# Antibody mutations against cyanobacterial PurS

An arginine sits in a loop of PurS, a subunit of cyanobacterial phosphoribosylformylglycinamidine synthase, at a site that also takes in a strand and a helix. The binder is an antibody Fv, numbered sequentially along each chain. All structures and outcomes here come from computer models, with no experiment behind them.

Target sequence: MSQKFNSRVYVTLRPSVLDTAGTAVESGLHQLGYQGVENVRIGKYIELSITAANKEEADQQLHAMCDQLLANPVIENYCFELIPVEE

Starting antibody: VH: QVQLVQSGAEVKKPGASVKVSCKASGYTSTKSLISWVRQAPGQGIEWMGWIDTDGTLANYAQKVQGRVTMTTDRSTSTAYMDLRSLRSDDTAVYYCARDEPEKTSSSSSRIGMGVWGQGTTVTVSS VL: DVVMTQSPLSLPVTLGQPASISCRSSQSLVDFFGNILLNWFQQRPGQSPRRLIYKVSNRSSGVPDRFSGSGSGTDFTLKISRVEAEDVGFYYCMQEMYEPLTFGGGTKVEIK

In silico complex, binder last:
Amino acid sequence: MSQKFNSRVYVTLRPSVLDTAGTAVESGLHQLGYQGVENVRIGKYIELSITAANKEEADQQLHAMCDQLLANPVIENYCFELIPVEE
Amino acid sequence: QVQLVQSGAEVKKPGASVKVSCKASGYTSTKSLISWVRQAPGQGIEWMGWIDTDGTLANYAQKVQGRVTMTTDRSTSTAYMDLRSLRSDDTAVYYCARDEPEKTSSSSSRIGMGVWGQGTTVTVSS
Amino acid sequence: DVVMTQSPLSLPVTLGQPASISCRSSQSLVDFFGNILLNWFQQRPGQSPRRLIYKVSNRSSGVPDRFSGSGSGTDFTLKISRVEAEDVGFYYCMQEMYEPLTFGGGTKVEIK
């Protein structure tokens, strides 16, 4: 018997890694007059569905997908949510 | 459990170059950062930079920028740190260190310098 | 660059007694999610450093529970509840919030 899960995956750069996209956005906001904005960081938000035997298997598959593709394991951290889908 | 084994001690003259190797063994299939630091005799620890295990991303400390190149060889699971134009104040023990993941049931983050090599003494003298 | 200042520089201790090492950063080490990116390392005589504590208070695998870390924002402490002979060596804090990664100057722990 298998179960379907919806997942939200959040991928962020490690704090120490320079975020050039974030820096560019921060500069743009300063030009628009938002001078109190600092430390802008850009990440990825990924939605997907997965079918697995149980939540533990879905968790393991999500870790594998993040490690292999969804995140760069060298410079990014990730977390995710698993939400069972009812009939 | 990953182990890092570094190349042996080196004695160099000013102006020369040194290339220190750092070979990973054990379960090394995961991508990571290899950081390089150095410790001069009787001194603290200075960060030199890092390279990813695939060799595609690197960042160097500004103090050694232009004199250092970090590389990897995936086929041998070995990272290298090449320091050029050596000076007497480059005399130090050089260490490699690998990040390790901290995984929870729904997250992963990298924690720096969890596994260290044994060190490579580099002596620069005239 | 973030300056990491340790005190004391030298810490003579009596076996079985507690020891405490302070570390101060020139900038907050708290990330957006509230993690505090401060680590502690031990370097025994003649050995490479080993990580004792990460994220202020988490012990690395294999580290005895007599080691504990605490702190906030810019002020951090490593405590050894009962010093043993094997605890002799240098202790370093390191921040992981900003590149370049920077270490404290070290604290030498020795048995008096």

That arginine, the target's Arg14, forms salt bridges with heavy-chain Asp99 and light-chain Glu96, while CDR-H3 runs along the target's Asn77–Phe80 strand. Each candidate is compared with the baseline, the best design so far.

## Light-chain E96Y

Q: Glu96, in CDR-L3, pairs with the target's Arg14. Would you expect E96Y to loosen the antibody's hold?

A: Yes, the predicted hold loosens, and no reliable pose emerges. Tyrosine probably cannot replace the negative charge.

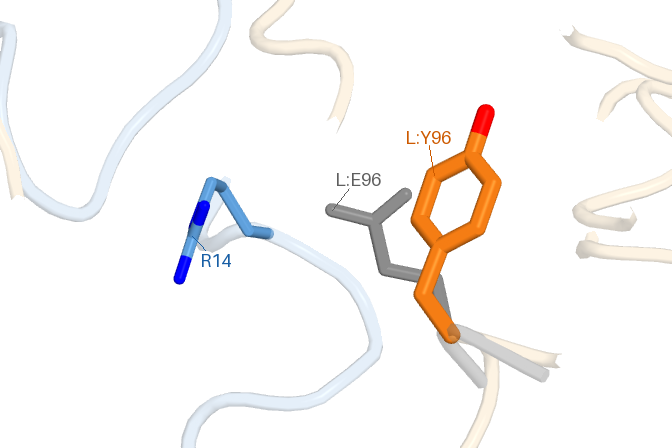
Light-chain E96Y beside target Arg14, with the old side chain gray, the new one orange and the target blue. Each close-up shows one of several predicted models, with close polar atoms joined by dashes; the description keeps to bonds found in a majority of the models.

## Heavy-chain S106L

Q: Ser106, in CDR-H3, rests on the target's Phe80 and hydrogen-bonds with it backbone to backbone. Does S106L undermine the baseline?

A: No, it keeps pace in the model and is not retained. Leucine preserves that bond, reaches the target's Leu82 and adds a backbone bond to Asp59, without clear benefit.

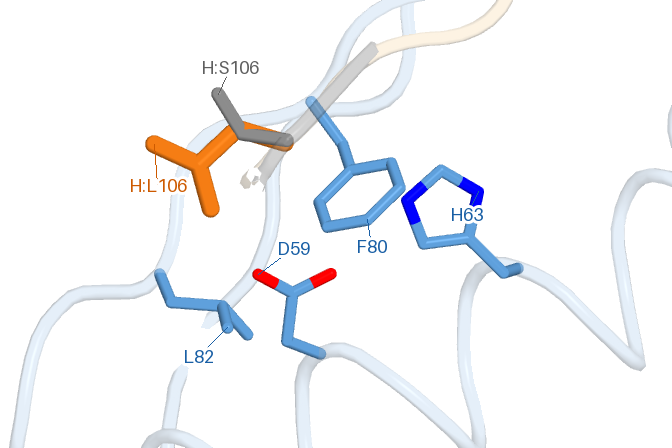
Heavy-chain S106L with target Asp59, His63, Phe80 and Leu82.

## Heavy-chain T104P and light-chain L101G

Q: Thr104's backbone hydrogen-bonds to the target's His63, and Leu101 grazes its Ser16. Does binding survive T104P/L101G intact?

A: No, predicted binding weakens sharply, leaving no dependable pose. Proline may distort CDR-H3 and glycine may leave a cavity, but their effects cannot be separated.

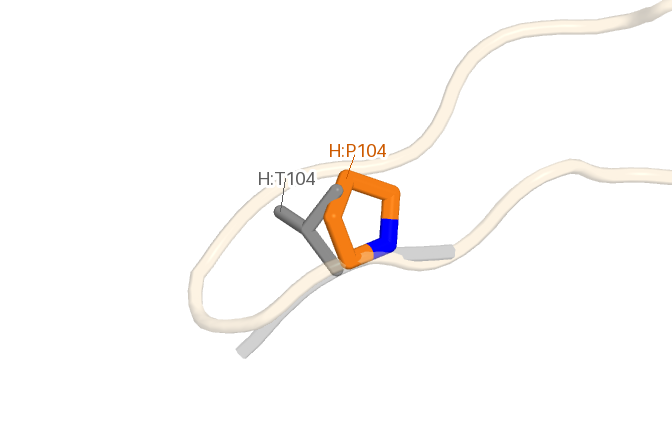
Heavy-chain T104P, with no target residue near enough to draw.

## Heavy-chain S106Y/R110H

Q: Ser106 pairs with the target's Phe80. Arg110, also in CDR-H3, lies against Arg14 and hydrogen-bonds to Pro73 and Asn77. Does S106Y/R110H make a better binder?

A: Yes, it is predicted to, and this becomes the baseline. Tyr106 spreads onto the target's Lys55, Asp59 and Leu82. His110 keeps arginine's partners, touches Val74 and bonds to Glu76's backbone. Less positive charge beside Arg14 may help, though neither mutation is isolated.

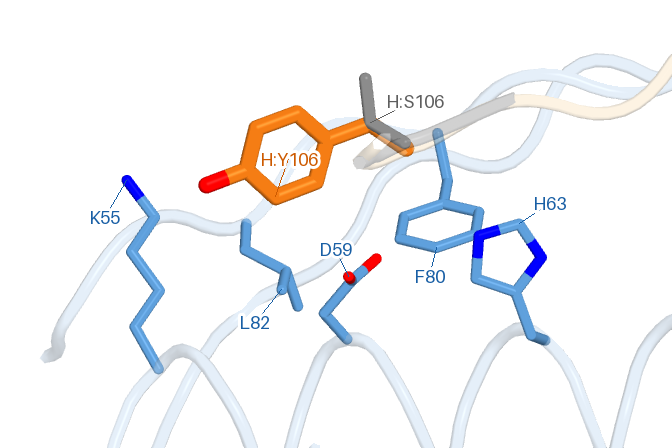
Heavy-chain S106Y with target Lys55, Asp59, His63, Phe80 and Leu82.

## Heavy-chain T104R and light-chain E96R

Q: Thr104 bonds to the target's His63, and Glu96 pairs with Arg14. Is there any binding benefit from T104R/E96R?

A: None, the pair is a predicted liability. Arg104 keeps the backbone bond, but Arg96 puts a positive charge beside Arg14, making repulsion the likelier cause.

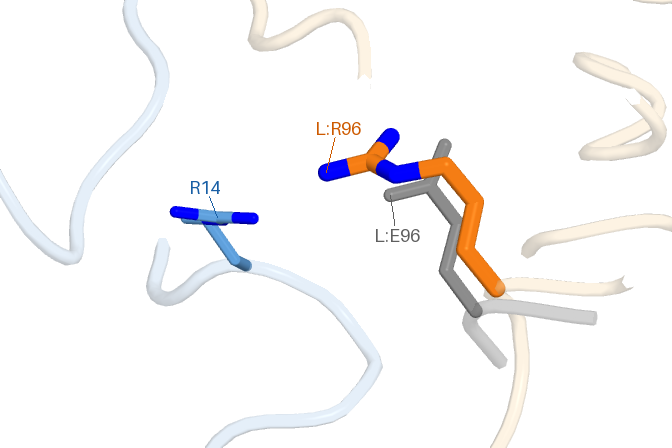
Light-chain E96R beside target Arg14.

## Heavy-chain Y106H/S107N and light-chain E96Q

Q: Tyr106 spans the target's helix and strand, Ser107 touches Cys79, and Glu96 pairs with Arg14. Would you expect Y106H/S107N/E96Q to loosen the hold?

A: Yes, the modelled hold loosens. His106 loses the target's Lys55 and Leu82, Asn107 stays on Cys79, and neutral Gln96 only brushes Arg14 and Ser16. The missing salt bridge is a plausible cause, consistent with the other Glu96 replacements.

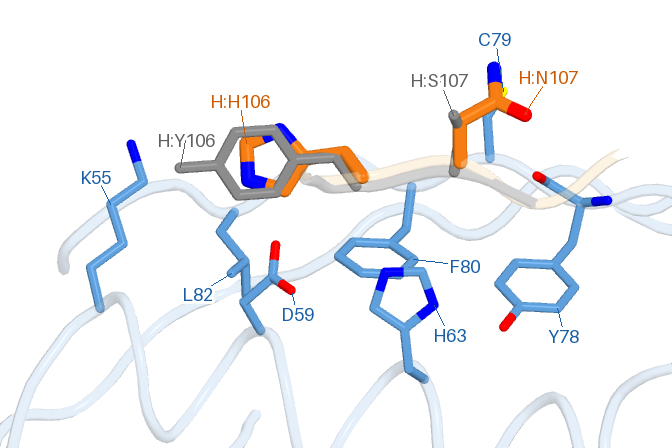
Heavy-chain Y106H/S107N with target residues including Asp59, Cys79 and Phe80.

## Heavy-chain D99T/S105G and light-chain D31I

Q: Asp99 pairs with the target's Arg14, Ser105 skims Asp59 and His63, and Asp31 rests on Pro15. Does D99T/S105G/D31I undermine the baseline?

A: Yes, severely in the prediction, with no trustworthy pose. Removing an acidic partner of Arg14 is a likely contributor, though the other mutations may share the blame.

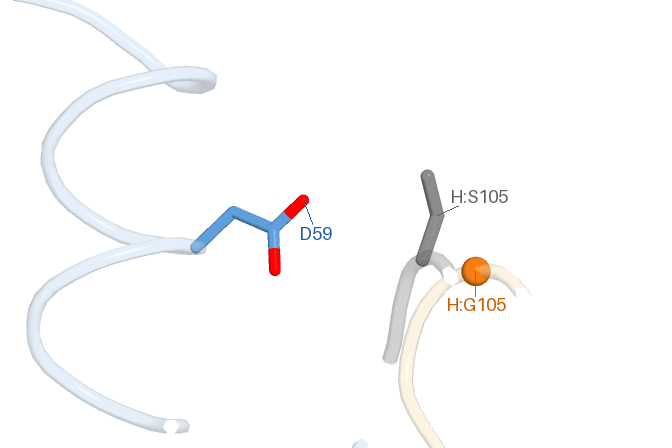
Heavy-chain S105G near target Asp59.

## Heavy-chain G112N

Q: Gly112, in CDR-H3, lies just within reach of the target's Arg14. Does binding survive G112N intact?

A: No, computed binding weakens. Asparagine hardly engages Arg14, while light-chain Glu96 loses its salt bridge and light-chain Asp31 leaves the target's Pro15. A side chain here may crowd the arginine's surroundings.

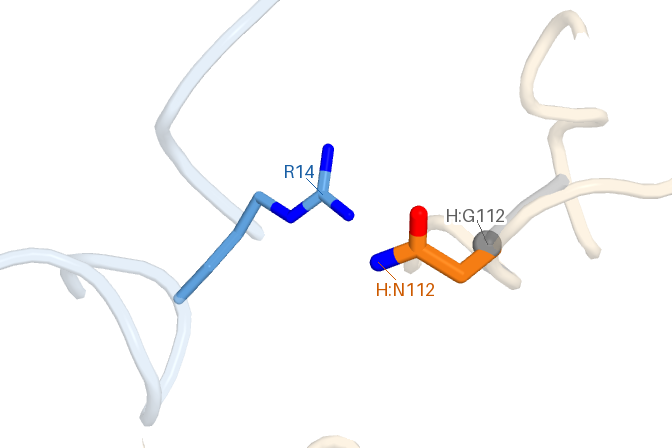
Heavy-chain G112N beside target Arg14.

## Heavy-chain L57F/S105R/Y106A

Q: Leu57, in CDR-H2, touches the target's Ile75, Ser105 skims its helix, and Tyr106 covers Lys55, Asp59, Phe80 and Leu82. Does L57F/S105R/Y106A make a better binder?

A: Yes, according to the model, and all three enter the baseline. Phe57 reaches the target's Val17 as well as Ile75. Arg105 forms a salt bridge with Asp59, despite nearby Lys55, and a backbone bond to His63. Ala106 retains only the Phe80 contacts. Wider hydrophobic packing and charge pairing may both contribute.

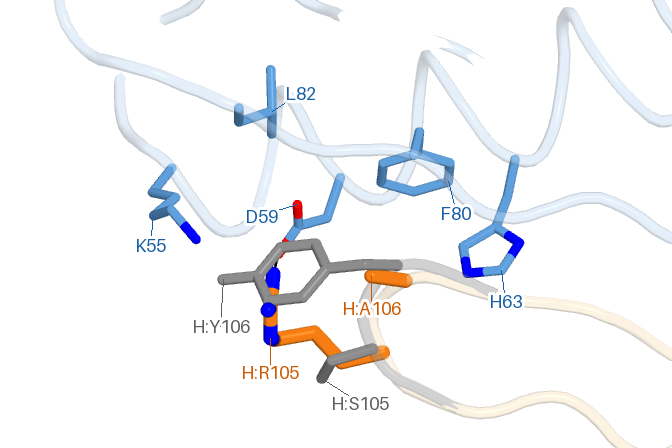
Heavy-chain S105R/Y106A with target Lys55, Asp59, His63, Phe80 and Leu82.

## Heavy-chain K31R

Q: Lys31, in CDR-H1, leans on the target's Pro73. Does K31R bring any binding benefit?

A: No predicted benefit and no harm, so lysine stays. Arginine also reaches the target's Val74, but this similar side chain apparently adds little.

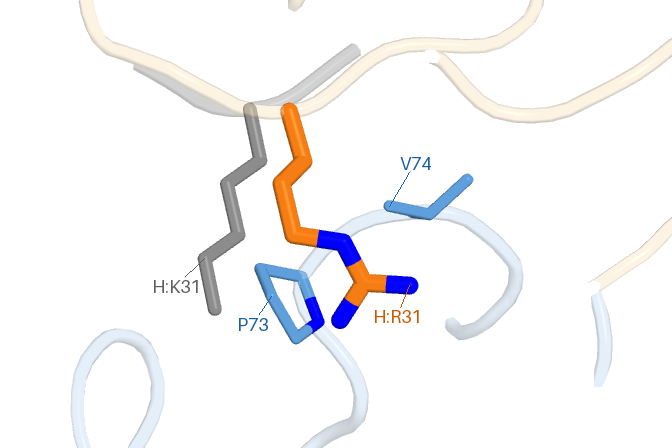
Heavy-chain K31R with target Pro73 and Val74.

## Heavy-chain R105S

Q: Arg105 pairs with the target's Asp59 and bonds to His63. Would you expect R105S to loosen the hold?

A: Yes, the computed hold loosens. Serine keeps the backbone bond to His63 but loses Asp59. This lone reversal suggests that arginine's reach and charge outweigh any repulsion from the target's Lys55.

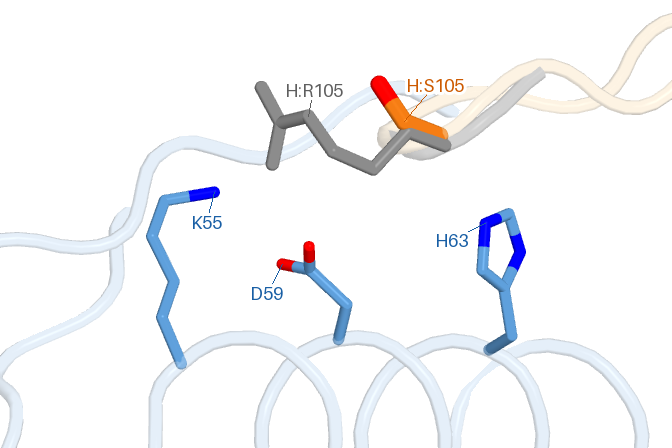
Heavy-chain R105S with target Lys55, Asp59 and His63.

## Light-chain S60D

Q: Ser60, in CDR-L2, has no lasting contact with the target. Does S60D undermine the baseline?

A: No, it is predicted to keep pace, and serine stays. Aspartate also remains off the interface. Heavy-chain His110 loses a bond to the backbone of the target's Val74, at no evident cost.

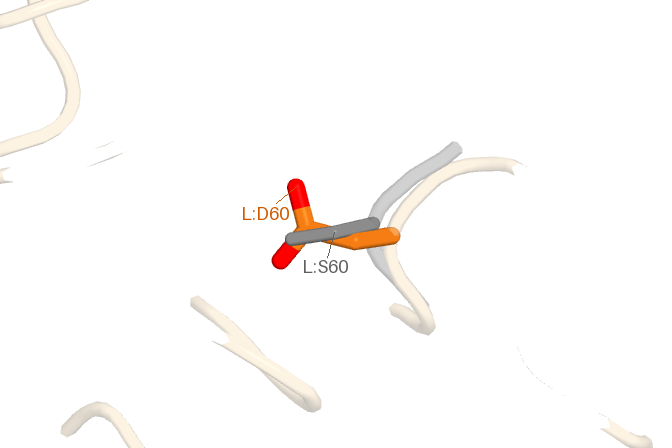
Light-chain S60D, with no target residue near enough to draw.

## Heavy-chain S108K

Q: Ser108, in CDR-H3, rests on the target's Tyr78 and pairs with its backbone. Does binding survive S108K intact?

A: Yes, and predicted binding improves, making this the baseline. Lysine keeps those contacts and adds a salt bridge to the target's Asp67, the probable source of the gain. Heavy-chain Lys103 trades its bond to Tyr78 for contact with His63.

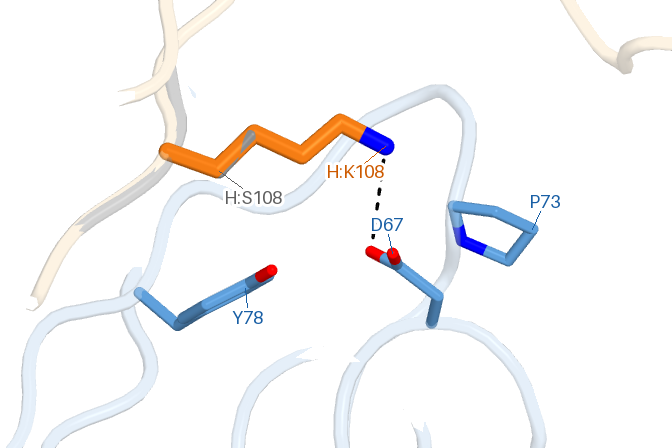
Heavy-chain S108K with target Asp67, Pro73 and Tyr78.

## Heavy-chain L33K/D99F

Q: Leu33, in CDR-H1, sits against the target's Val74 and Ile75, and Asp99 pairs with Arg14. Does L33K/D99F make a better binder?

A: No, the prediction is a far worse one, without a credible pose. Either placing charge against a hydrophobic patch or removing Arg14's acidic partner could explain it.

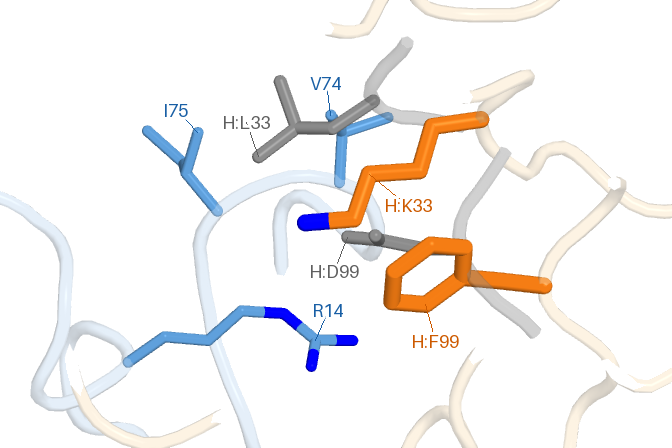
Heavy-chain L33K/D99F with target Arg14, Val74 and Ile75.

## Heavy-chain G112T

Q: Gly112 only brushes the target's Arg14. Is there any binding benefit from G112T?

A: None, it is a liability in the model. Threonine hydrogen-bonds to Arg14, but the arginine loses its contact with heavy-chain Trp50 and its salt bridge with light-chain Glu96. As with asparagine, added bulk seems to disrupt a more valuable interaction.

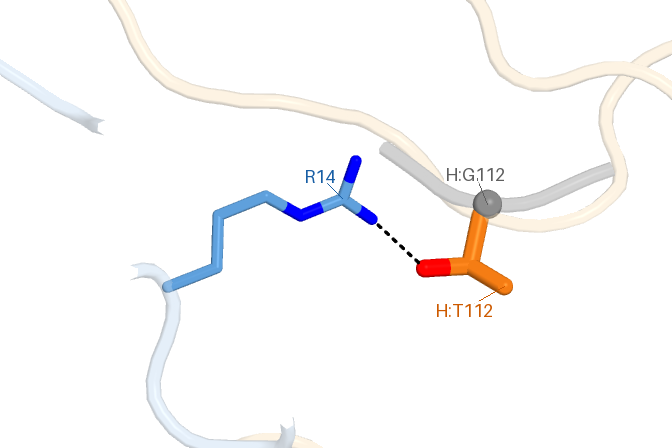
Heavy-chain G112T beside target Arg14.

## Heavy-chain K31R/A106Y

Q: Lys31 touches the target's Pro73, and Ala106 pairs with Phe80. Would you expect K31R/A106Y to loosen the hold?

A: No, the predicted hold is about the same, and the baseline stands. Arg31 adds the target's Val74, and Tyr106 adds Lys55 and Asp59. With K31R neutral alone, side-chain size at 106 appears to matter little.

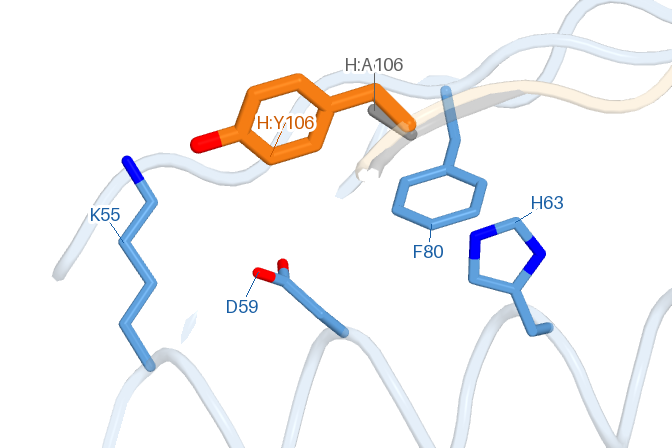
Heavy-chain A106Y with target Lys55, Asp59, His63 and Phe80.

## Heavy-chain R105I and light-chain Y98L

Q: In this baseline, Arg105 lies against the target's Asp59 and bonds to His63, while Tyr98, in CDR-L3, grazes Ser16. Does R105I/Y98L undermine it?

A: Yes, predicted binding suffers. Both replacements keep those contacts, but light-chain Met97 leaves the target's Pro15. That loss, or the missing positive charge near Asp59, could be responsible.

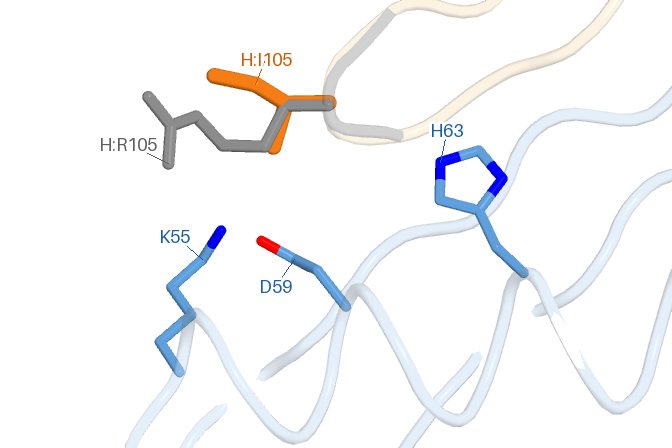
Heavy-chain R105I with target Lys55, Asp59 and His63.

## What the target wants

The best design carries heavy-chain L57F/S105R/S106A/S108K/R110H and the original light chain. It is predicted to bind far better than the starting antibody, with a confidently modelled interface.

Final antibody: VH: QVQLVQSGAEVKKPGASVKVSCKASGYTSTKSLISWVRQAPGQGIEWMGWIDTDGTFANYAQKVQGRVTMTTDRSTSTAYMDLRSLRSDDTAVYYCARDEPEKTRASKSHIGMGVWGQGTTVTVSS VL: DVVMTQSPLSLPVTLGQPASISCRSSQSLVDFFGNILLNWFQQRPGQSPRRLIYKVSNRSSGVPDRFSGSGSGTDFTLKISRVEAEDVGFYYCMQEMYEPLTFGGGTKVEIK

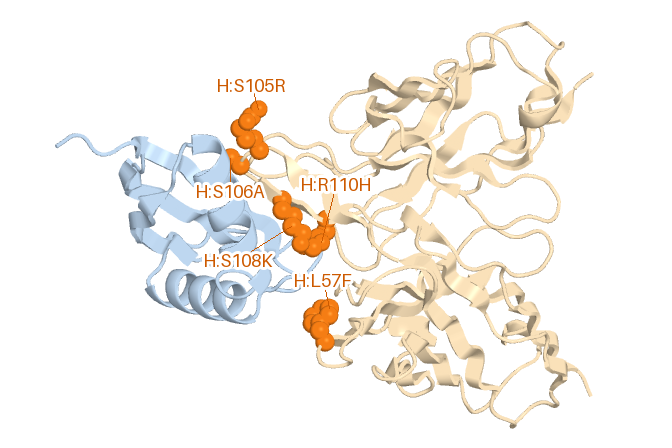
The final complex, with the target pale blue, the antibody pale orange and the mutated side chains as orange spheres.

Around the target's Arg14, the predictions favor acids at heavy-chain 99 and light-chain 96, with glycine at heavy-chain 112 apparently leaving room. Every candidate that removes either acid fares worse, though Asp99 is never changed alone.

Along the target's Asn77–Phe80 strand, they favor keeping backbone bonds from heavy-chain 106, 108 and 110. Position 106 accepts small or large side chains, and histidine at 110 arrives as part of a favorable pair. Toward the helix, long basic side chains suit: heavy-chain Arg105 by the target's Asp59, and Lys108 joining Lys103 at Asp67. Heavy-chain Leu33, Trp50 and Phe57 provide hydrophobic cover for the target's Val17, Val74 and Ile75.

The models argue against positive charge at light-chain 96 and bulk at heavy-chain 112 and, less certainly, against proline at heavy-chain 104 or lysine at heavy-chain 33. Above all, they disfavor any new contact that costs Arg14 a salt bridge.